# An antibody Fv against a Photobacterium DUF1870 family protein

Target sequence: MTNYELQALRKLLFLDVAEAAKEVGEVTTRTWQRWEDGSRKVPQDIANQMNDWCQLYSDMLDDKRMNNKDITYYKALDDYENATGKRNVVVWRLTQAIYSILLLERLRTNGLD

Starting Fv: VH: EVQLQESGAELVRPGTSVKMSCKAAGYNYIRLSIGWVKQRPGHGLEWIGDIFMMIDSTNYNEKFKGKATLTADTSSSTAYMQLSSLTSEDSALYYCARIEYNGGHKKFYWGQGTLVTVSA VL: DIVMTQSPASLSASVGETVTITCRASENIESYLTWYQQKQGKSPQLLVYNANKLAEGVPSRFSGSGSGTQFSLKINSLQPEDFGSYYCQHHYPSPLTFGTGTKLEIK

Predicted starting complex, target first:
């Protein structure tokens, strides 16, 4: 995994650098920044974890499309925790990302030609 | 490679509930999705529902809403199905299956099944 | 709900014969169709996904075809281990439904 791919996948998951560093990497924000700027090689275990999260993202999109289901957008982590009983930053951000792509698809169908 | 370990056979009385488990040994819990299927002689196979364990996202067959409740425990990689208000119609072999999504299609990898017998 | 109808309901054939099992969907399901084999007393096993793609480890004598509402599973040169029940399943749109099943008996 290249430093460019790591940054792209982090952004695809709606994670900021601090969130990714803490929740995925269990490292400092600075260490994660060094992986993304290429001054340190992306560790294989980090690459594997990011791939797993992105694969879950893809699986959830397929599931939502196949079942014609919406997903709830939670503006803040506290809103997500209050609704679900879970405090998980990566899962919360993933729900935002999934909502956003499904919203884009509805706009393409109903409001864009 | 996923190995599913379903809980053992259940002999239960009408009007009670039963909760069965499906443990996914050796699987990456982040992606884990578990489906449940009912099999009775003469009725074929019926999809009950499924759950994405990490996100706790469920789908139910409308026929099983109110009958089946799907839950998960990500720390143990275990999915659960509870059947409520049991009747003789609920006597069946219940499979859990890992669902693999690939290119917009689903593949089921089945466990060995849990036999539920509802007897007065 | 989409009704999945299989034909024939049962079939007897000799080792070495070629057989075809069909699955008809009541509505267009594109290629969202899977075939499973269930041997007596065993759980179902994946054979074919996306209508025509063989699962890993499945012998090449099995092949799937079709799209839309008409699908087929072909088994060339039947072997003794091929007897059992065969089920098609669609997975789009929801709810997922299974075919009525085909029991294959080897003479």
């Amino acid at each position: 995994m290249t430093n460019y791919e790591l940054q792209a996948l982090r952004k695809l998951l709606f994670l900021d650098v601090a969130e990714a560093a803490k929740e995925v990497g269990e490292v400092t924000t600075r260490t994660w920044q060094r992986w993304e700027d290429g001054s340190r090689k992306v560790p294989q275990d980090i690459a594997n974890q990011m791939n797993d999260w992105c694969q879950l993202y893809s699986d959830m999109l397929d599931d939502k499309r196949m079942n014609n289901k919406d997903i709830t957008y939670y503006k803040a982590l506290d809103d997500y925790e209050n609704a679900t009983g879970k405090r998980n930053v990566v899962v919360w951000r993933l729900t935002q990302a999934i909502y956003s792509i499904l919203l884009l698809e509805r706009l393409r169908t109903n409001g864009l030609d | 490679e996923v190995q599913l370990q379903e809980s053992g056979a259940e002999l239960v009385r009408p009007g009670t509930s039963v909760k069965m488990s499906c443990k996914a040994a050796g699987y990456n819990y982040i992606r884990l999705s578990i489906g449940w299927v009912k099999q009775r002689p003469g009725h074929g196979l019926e999809w009950i529902g499924d759950i994405f364990m990490m996100i706790d996202s469920t789908n139910y067959n409308e026929k099983f809403k109110g009958k089946a409740t799907l839950t998960a425990d990500t720390s143990s990689s275990t999915a659960y199905m509870q059947l409520s208000s049991l009747t003789s119609e609920d006597s069946a072999l219940y499979y859990c299956a890992r669902i693999e999504y690939n290119g917009g299609h689903k593949k089921f990898y089945w466990g060995q099944g849990t036999l539920v017998t509802v007897s007065a | 709900d989409i009704v999945m109808t299989q034909s024939p309901a049962s079939l007897s054939a000799s080792v070495g014969e070629t057989v075809t099992i069909t699955c008809r969907a009541s509505e267009n399901i594109e290629s969202y169709l899977t075939w499973y084999q269930q041997k007596q007393g065993k759980s179902p096993q994946l054979l074919v996904y996306n209508a025509n793609k063989l699962a890993e480890g499945v012998p090449s004598r099995f092949s799937g075809s079709g799209s839309g509402t008409q699908f087929s599973l072909k088994i060339n040169s039947l072997q003794p281990e091929d007897f059992g029940s065969y089920y098609c399943q669609h997975h789009y749109p929801s709810p997922l439904t299974f075919g009525t099943g085909t029991k294959l008996e080897i003479k």

## The site

The Fv sat on a largely helical face of the DUF1870 protein, where a hydrophobic patch (W53, L56, M60, V91, L94) adjoined an acidic stretch (D52, D59, D62, D63). Binder residues carry H: or L: for the heavy or light chain, target residues have no prefix, and numbering is sequential along each chain.

All structures and effects on binding described here were computed predictions, and none was measured. Each candidate was made from, and compared with, the best design so far, called the parent.

## The acidic stretch and its neighbours

Candidate 1 combined H:F52Y, H:D56T and L:Y32F. In the parent, H:F52 lay against L56, D59, M60 and D63, H:D56 formed a salt bridge with K86, and L:Y32 touched M66. The predicted effect on binding was unfavorable. H:Y52 kept only M60 and D63, the salt bridge disappeared, and L:F32 left M66. Any of these losses could have contributed.

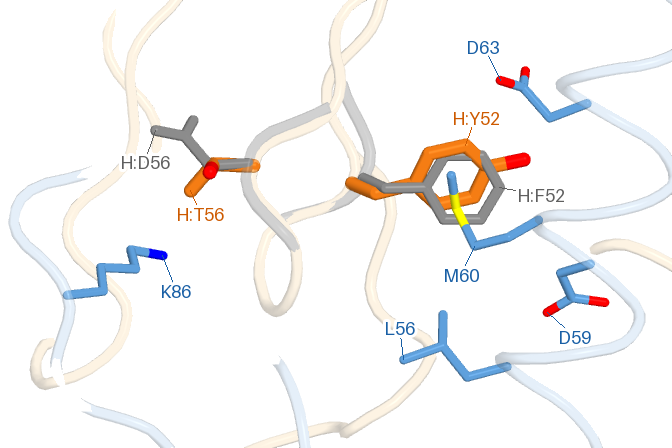
H:F52Y and H:D56T near L56, M60, D63 and K86, with old side chains gray, new ones orange and target residues blue. Each close-up shows one of several predicted models, with close polar atoms joined by dashes; the text goes by what most predictions agree on, which may be fewer bonds.

Candidate 2 carried H:N59Q, H:Y101N and H:H105I. H:N59 had hydrogen-bonded to D63 and K69, H:Y101 had covered D59 and D62 and bonded to D63, and H:H105 had grazed M66. With these replacements, the modelled complex was about as tight as before, and the parent stayed. The pose shifted: H:Q59 met R65, H:N101 kept only D59, and H:I105 had no stable partner. A new salt bridge from H:D50 to R65 may have offset the lost hydrogen bonds.

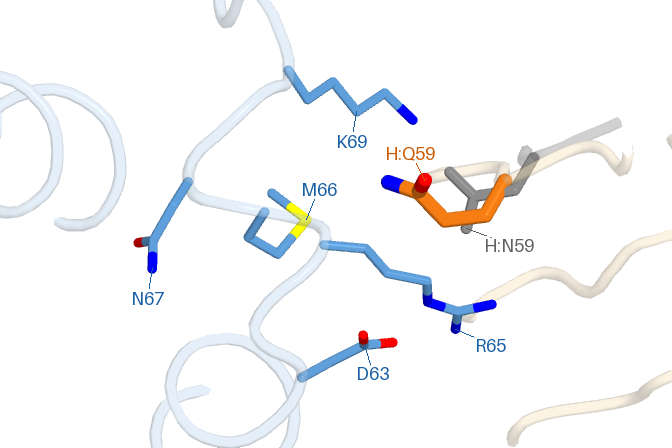
H:N59Q beside D63, R65, N67 and K69.

Candidate 3 introduced H:D50N, H:F52L and H:G104Y. H:D50 had sat near the like-charged D63, H:F52 had spanned L56 to D63, and the H:G104 backbone had bonded to D62. Predicted affinity fell. H:N50 made no lasting contact, H:L52 only brushed L56, and H:Y104 reached M66. Lost packing and hydrogen bonding probably outweighed any relief from charge repulsion.

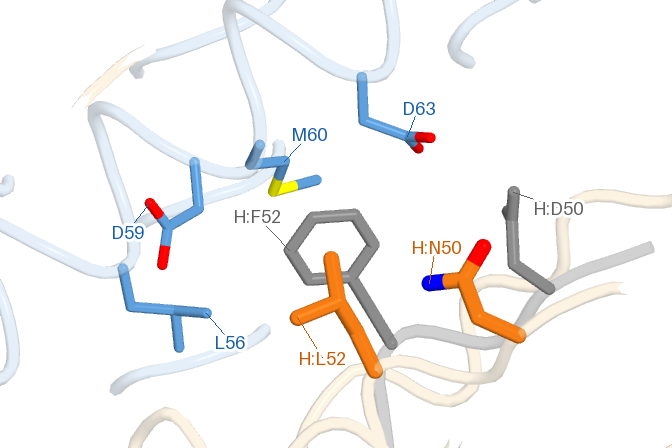
H:F52L and H:D50N with L56, D59, M60 and D63.

Candidate 4 comprised H:R31D, H:N59K and H:Y101F. H:R31 had formed a salt bridge with D59, while H:N59 and H:Y101 had hydrogen-bonded to D63. This binder was predicted to stick far worse than the parent. No reliable pose emerged, so contacts could not explain the result, although an aspartate facing D59 would plausibly be repelled.

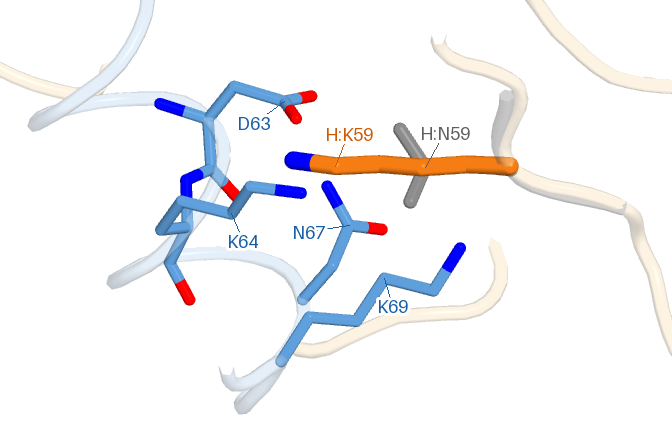
H:N59K laid onto the parent's pose, near D63, K64, N67 and K69.

Candidate 5 made the replacements H:F52L, H:N59L and H:G104L. These involved the ring over L56 and M60, the amide bonded to D63 and K69, and the glycine bonded to D62. The computed effect was unfavorable for binding. In a shifted pose, H:L52 touched L56 and R65, H:L59 touched R65, and H:L104 met D62. H:D50 paired with R65, but this apparently could not make up for poorer coverage of M60 and the missing hydrogen bonds.

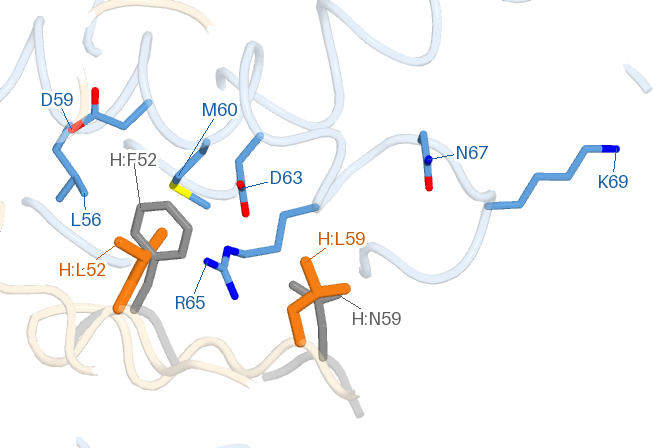
H:F52L and H:N59L among L56, M60, D63, R65 and K69.

Candidate 6 paired H:F52Y with H:G104N, again changing the ring on L56 and M60 and the glycine at D62. The predicted complex was weaker. H:Y52 touched only D63, H:N104 moved to M66, and H:Y101 lost D63. Both candidates with H:Y52 gave up its contact with L56, suggesting that the added hydroxyl suited this hydrophobic spot poorly.

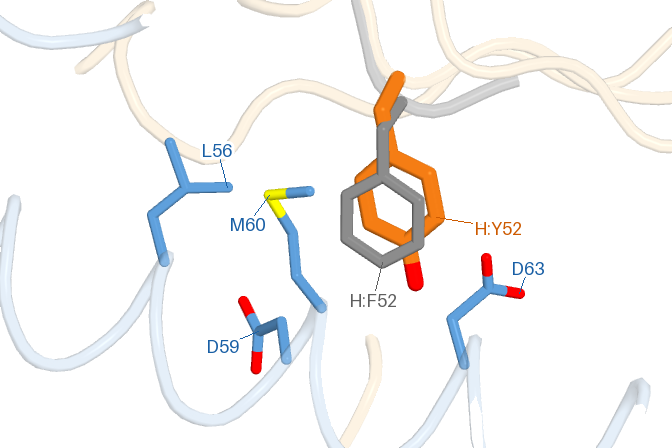
H:F52Y with L56, D59, M60 and D63.

Candidate 7 carried H:R31S, H:Y101R and L:Y32V. H:R31 had lain along Q55 and L56 and paired with D59, H:Y101 had bonded to D63, and L:Y32 had touched M66. Expected affinity held roughly steady, and the parent was retained. H:S31 kept Q55 and L56, H:R101 rested on D59, and L:V32 had no regular contact. The salt bridge seemed dispensable here, though the new arginine near D59 may have compensated.

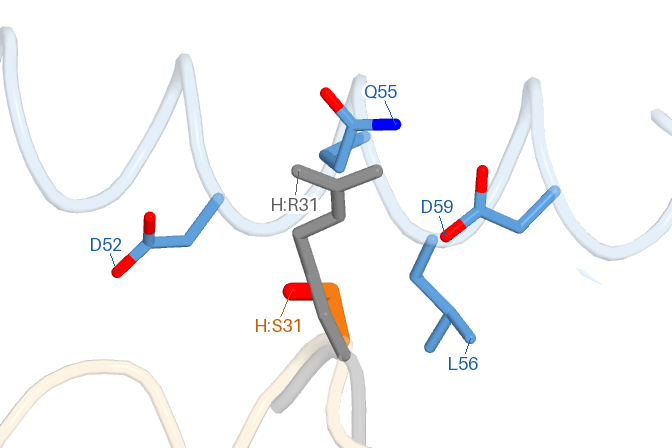
H:R31S beside D52, Q55, L56 and D59.

## The hydrophobic patch and its rim

Candidate 8 combined H:S57I and L:L96F. H:S57 had touched M60 and hydrogen-bonded to K64, whereas L:L96 had made no consistent contact. This binder was predicted to stick better, and it became the parent. The pose shifted, with H:I57 on M60, L:F96 and H:N59 against R65, and L:Y32 on K64. H:D50 traded its closeness to D63 for a salt bridge with R65.

Isoleucine suits a methionine neighbour, and an aromatic ring can stack against arginine. Together these probably outweighed the hydrogen bonds lost at D62, D63 and K64, but neither replacement was tested alone.

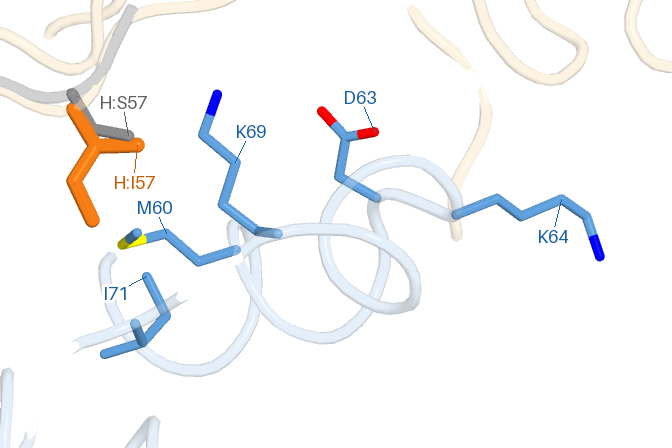
H:S57I near M60, K64, K69 and I71.

Candidate 9 introduced H:I55F and H:I57T. H:I55 had nestled against M60, V91 and L94, and H:I57 against M60. The predicted effect on binding was unfavorable. H:F55 additionally reached T95 and I98, while H:T57 left M60 for K69. Wider contact was not enough, perhaps because the ring fitted poorly or M60 lost a hydrophobic partner.

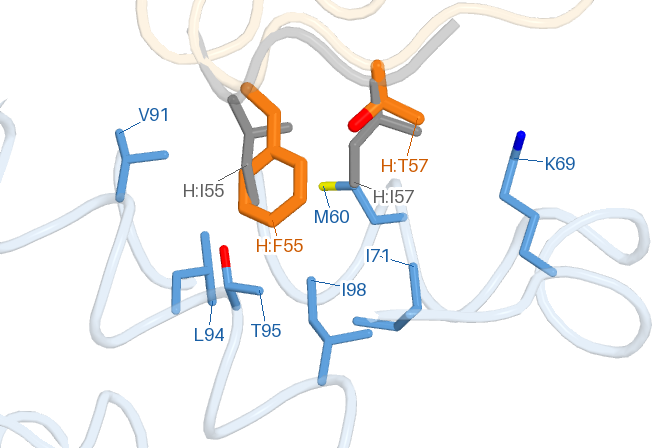
H:I55F and H:I57T with M60, K69, V91, L94, T95 and I98.

Candidate 10 comprised H:I30Y, H:G104S and L:Y32K. H:I30 had contacted D52, W53 and L56, H:G104 had grazed D62, and L:Y32 had leaned on K64. When these were introduced, the modelled complex was weaker. H:Y30 missed L56, H:S104 skimmed M66, and L:K32 came away from K64, possibly through repulsion. The pose also shifted and broke the H:D50 bridge to R65, a likely further cost.

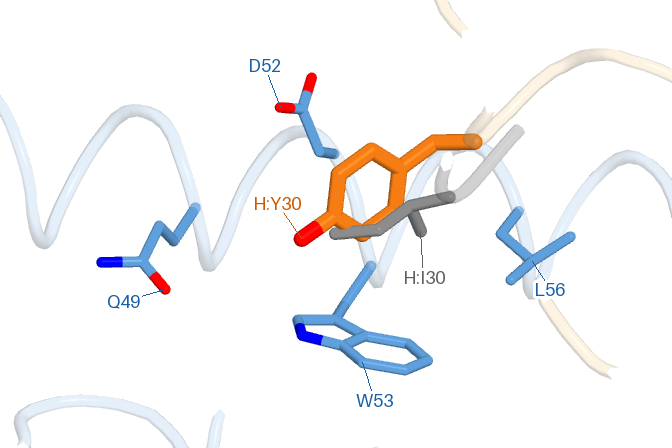
H:I30Y beside Q49, D52, W53 and L56.

## The helical face from D52 to R65

Candidate 11 carried H:R31K, H:N59R and H:Y101V. H:R31 had paired with D59, H:N59 had touched R65 and bonded to K69, and H:Y101 had bonded to D63. Predicted affinity fell steeply. The Fv adopted a different pose, with H:K31 bridging to D52, H:R59 bridging to D59, and H:V101 scarcely reaching Q55 and D59. The new charge pairs were presumably a poor substitute for the parent's fit.

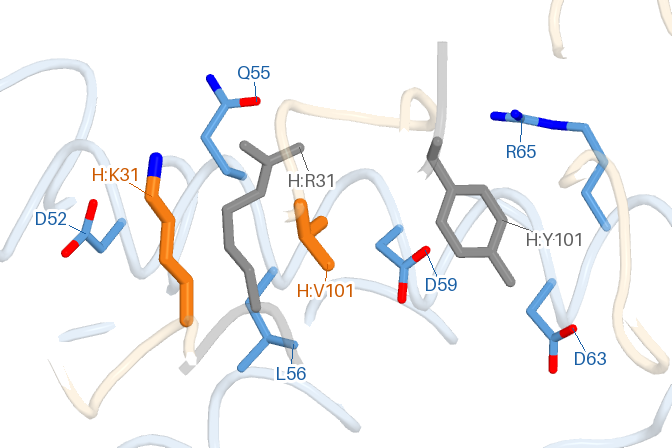
H:R31K and H:Y101V with D52, Q55, D59 and D63.

Candidate 12 combined H:R31K, H:F52Q and H:I57V. H:R31 had bridged to D59, H:F52 had covered L56, D59 and M60, and H:I57 had touched M60. This binder was expected to hold the target far less well than the parent. H:K31 kept only Q55, H:Q52 set a polar amide against L56 and M60, and H:V57 just brushed M60 and K69. Weaker hydrophobic packing probably compounded the loss of the salt bridge.

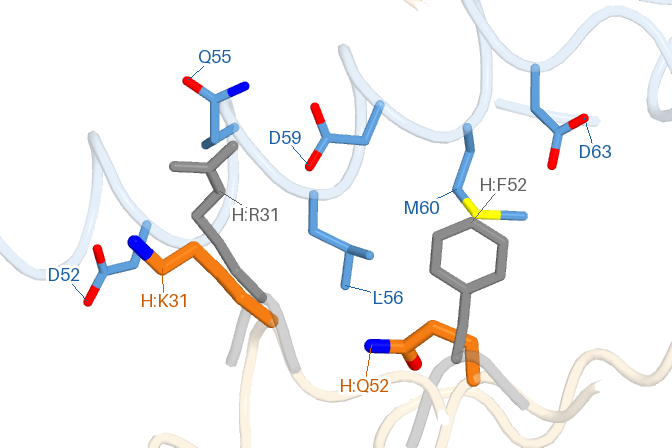
H:F52Q and H:R31K near Q55, L56, D59 and M60.

Candidate 13 paired H:N59R with H:Y101K. The asparagine had contacted R65 and K69, and the tyrosine D59 and D63. The computed effect on binding was unfavorable. Both new side chains formed salt bridges with D63, but H:D50 lost R65 and H:I55 lost L94. Pairing with D63 apparently came at the expense of more useful contacts.

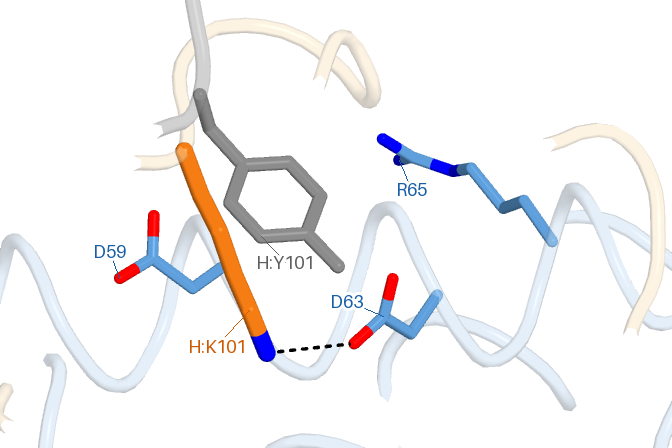
H:Y101K beside D59, D63 and R65.

Candidate 14 introduced H:F52L, H:Y101R and L:F96L. H:F52 had rested on L56, D59 and M60, H:Y101 on D59 and D63, and L:F96 on R65. The predicted complex was much weaker. In a shifted pose, H:L52 kept only L56, H:R101 bridged to D63, and L:L96, H:D50 and H:N59 all lost R65. Because H:Y101R had been tolerated in candidate 7, albeit in another parent, the missing phenylalanines were the likelier cause.

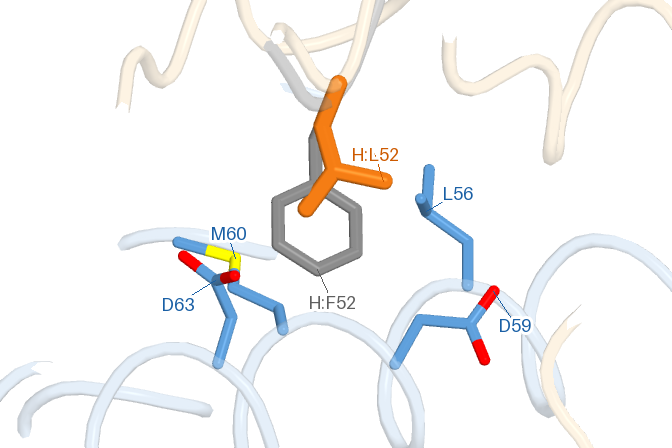
H:F52L with L56, D59, M60 and D63.

## The flanks near W53 and K64

Candidate 15 carried H:M54V and H:I57Y. H:M54 had reached W53, L56 and V91, and H:I57 had sat on M60. Predicted affinity stayed about level, so the parent remained. H:V54 retained only W53, while H:Y57 spread across M60, M66, K69 and I71. A loss at one position may have cancelled a gain at the other.

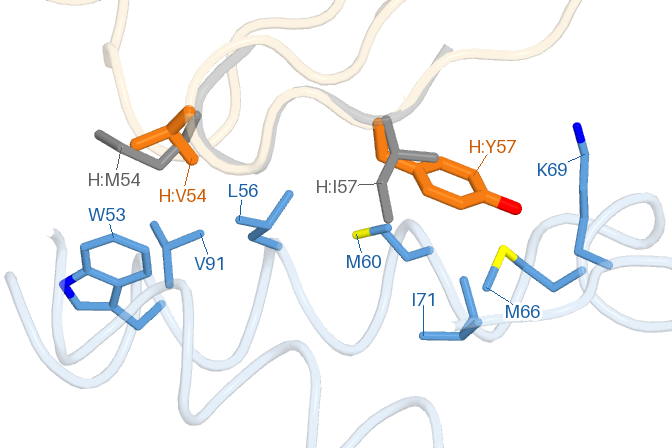
H:I57Y and H:M54V among W53, L56, M60, K69, I71 and V91.

Candidate 16 combined H:N102R, L:P93S and L:S94N. H:N102 had lacked a stable contact, L:P93 had touched K64, and L:S94 had touched R65. This binder was predicted to stick better than the parent and replaced it. H:R102 still had no steady partner, L:S93 grazed R65, and L:N94 lay against R65. These contacts did not explain the gain, though longer-range attraction between the added arginine and the acidic stretch was one possibility.

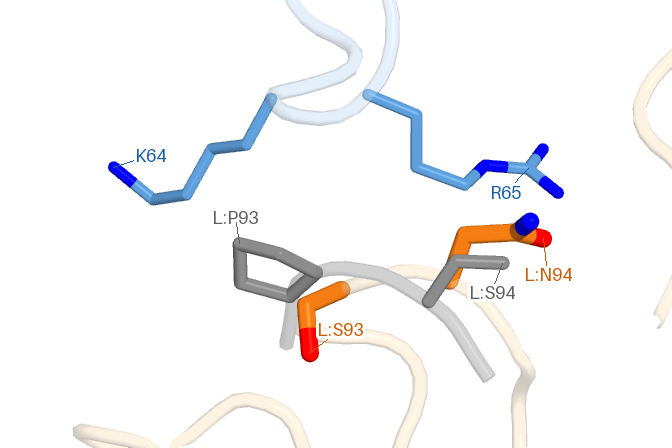
L:S94N and L:P93S beside K64 and R65.

## The whole interface

Candidate 16 was the best design overall, with predicted binding far better than that of the starting Fv. It carried H:S57I, H:N102R, L:P93S, L:S94N and L:L96F.

Final Fv: VH: EVQLQESGAELVRPGTSVKMSCKAAGYNYIRLSIGWVKQRPGHGLEWIGDIFMMIDITNYNEKFKGKATLTADTSSSTAYMQLSSLTSEDSALYYCARIEYRGGHKKFYWGQGTLVTVSA VL: DIVMTQSPASLSASVGETVTITCRASENIESYLTWYQQKQGKSPQLLVYNANKLAEGVPSRFSGSGSGTQFSLKINSLQPEDFGSYYCQHHYSNPFTFGTGTKLEIK

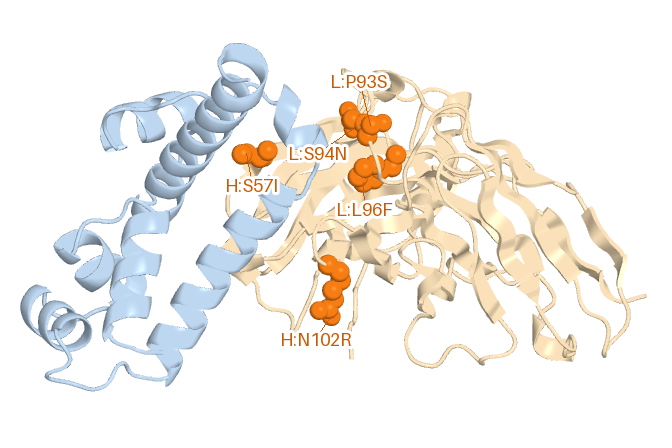
The final complex, with the target pale blue, the binder pale orange and side chains that differ from the start as orange spheres.

The predictions favored a hydrophobic core of H:I30, H:F52, H:M54, H:I55 and H:I57 over W53, L56, M60, V91 and L94. Phenylalanine was preferred at H:52, where every candidate with tyrosine, leucine or glutamine fared worse, though always alongside other replacements. H:57 appeared to need a side chain that kept hold of M60, such as isoleucine or possibly tyrosine.

Around this core, the favored arrangement surrounded R65 with an acid at H:50, an aromatic ring at L:96 and amides at H:59 and L:94. H:N28 bonded to D52, H:R31 to D59, H:D56 to K86 and H:Y101 to D63, although H:31 and H:101 tolerated some change.

The predictions argued against lysine or arginine at H:59, lysine or aspartate at H:31, and replacing H:G104, all on the evidence of combined replacements. Adding bulk or salt bridges did not improve predicted binding when it cost packing on L56 and M60 or the contacts around R65.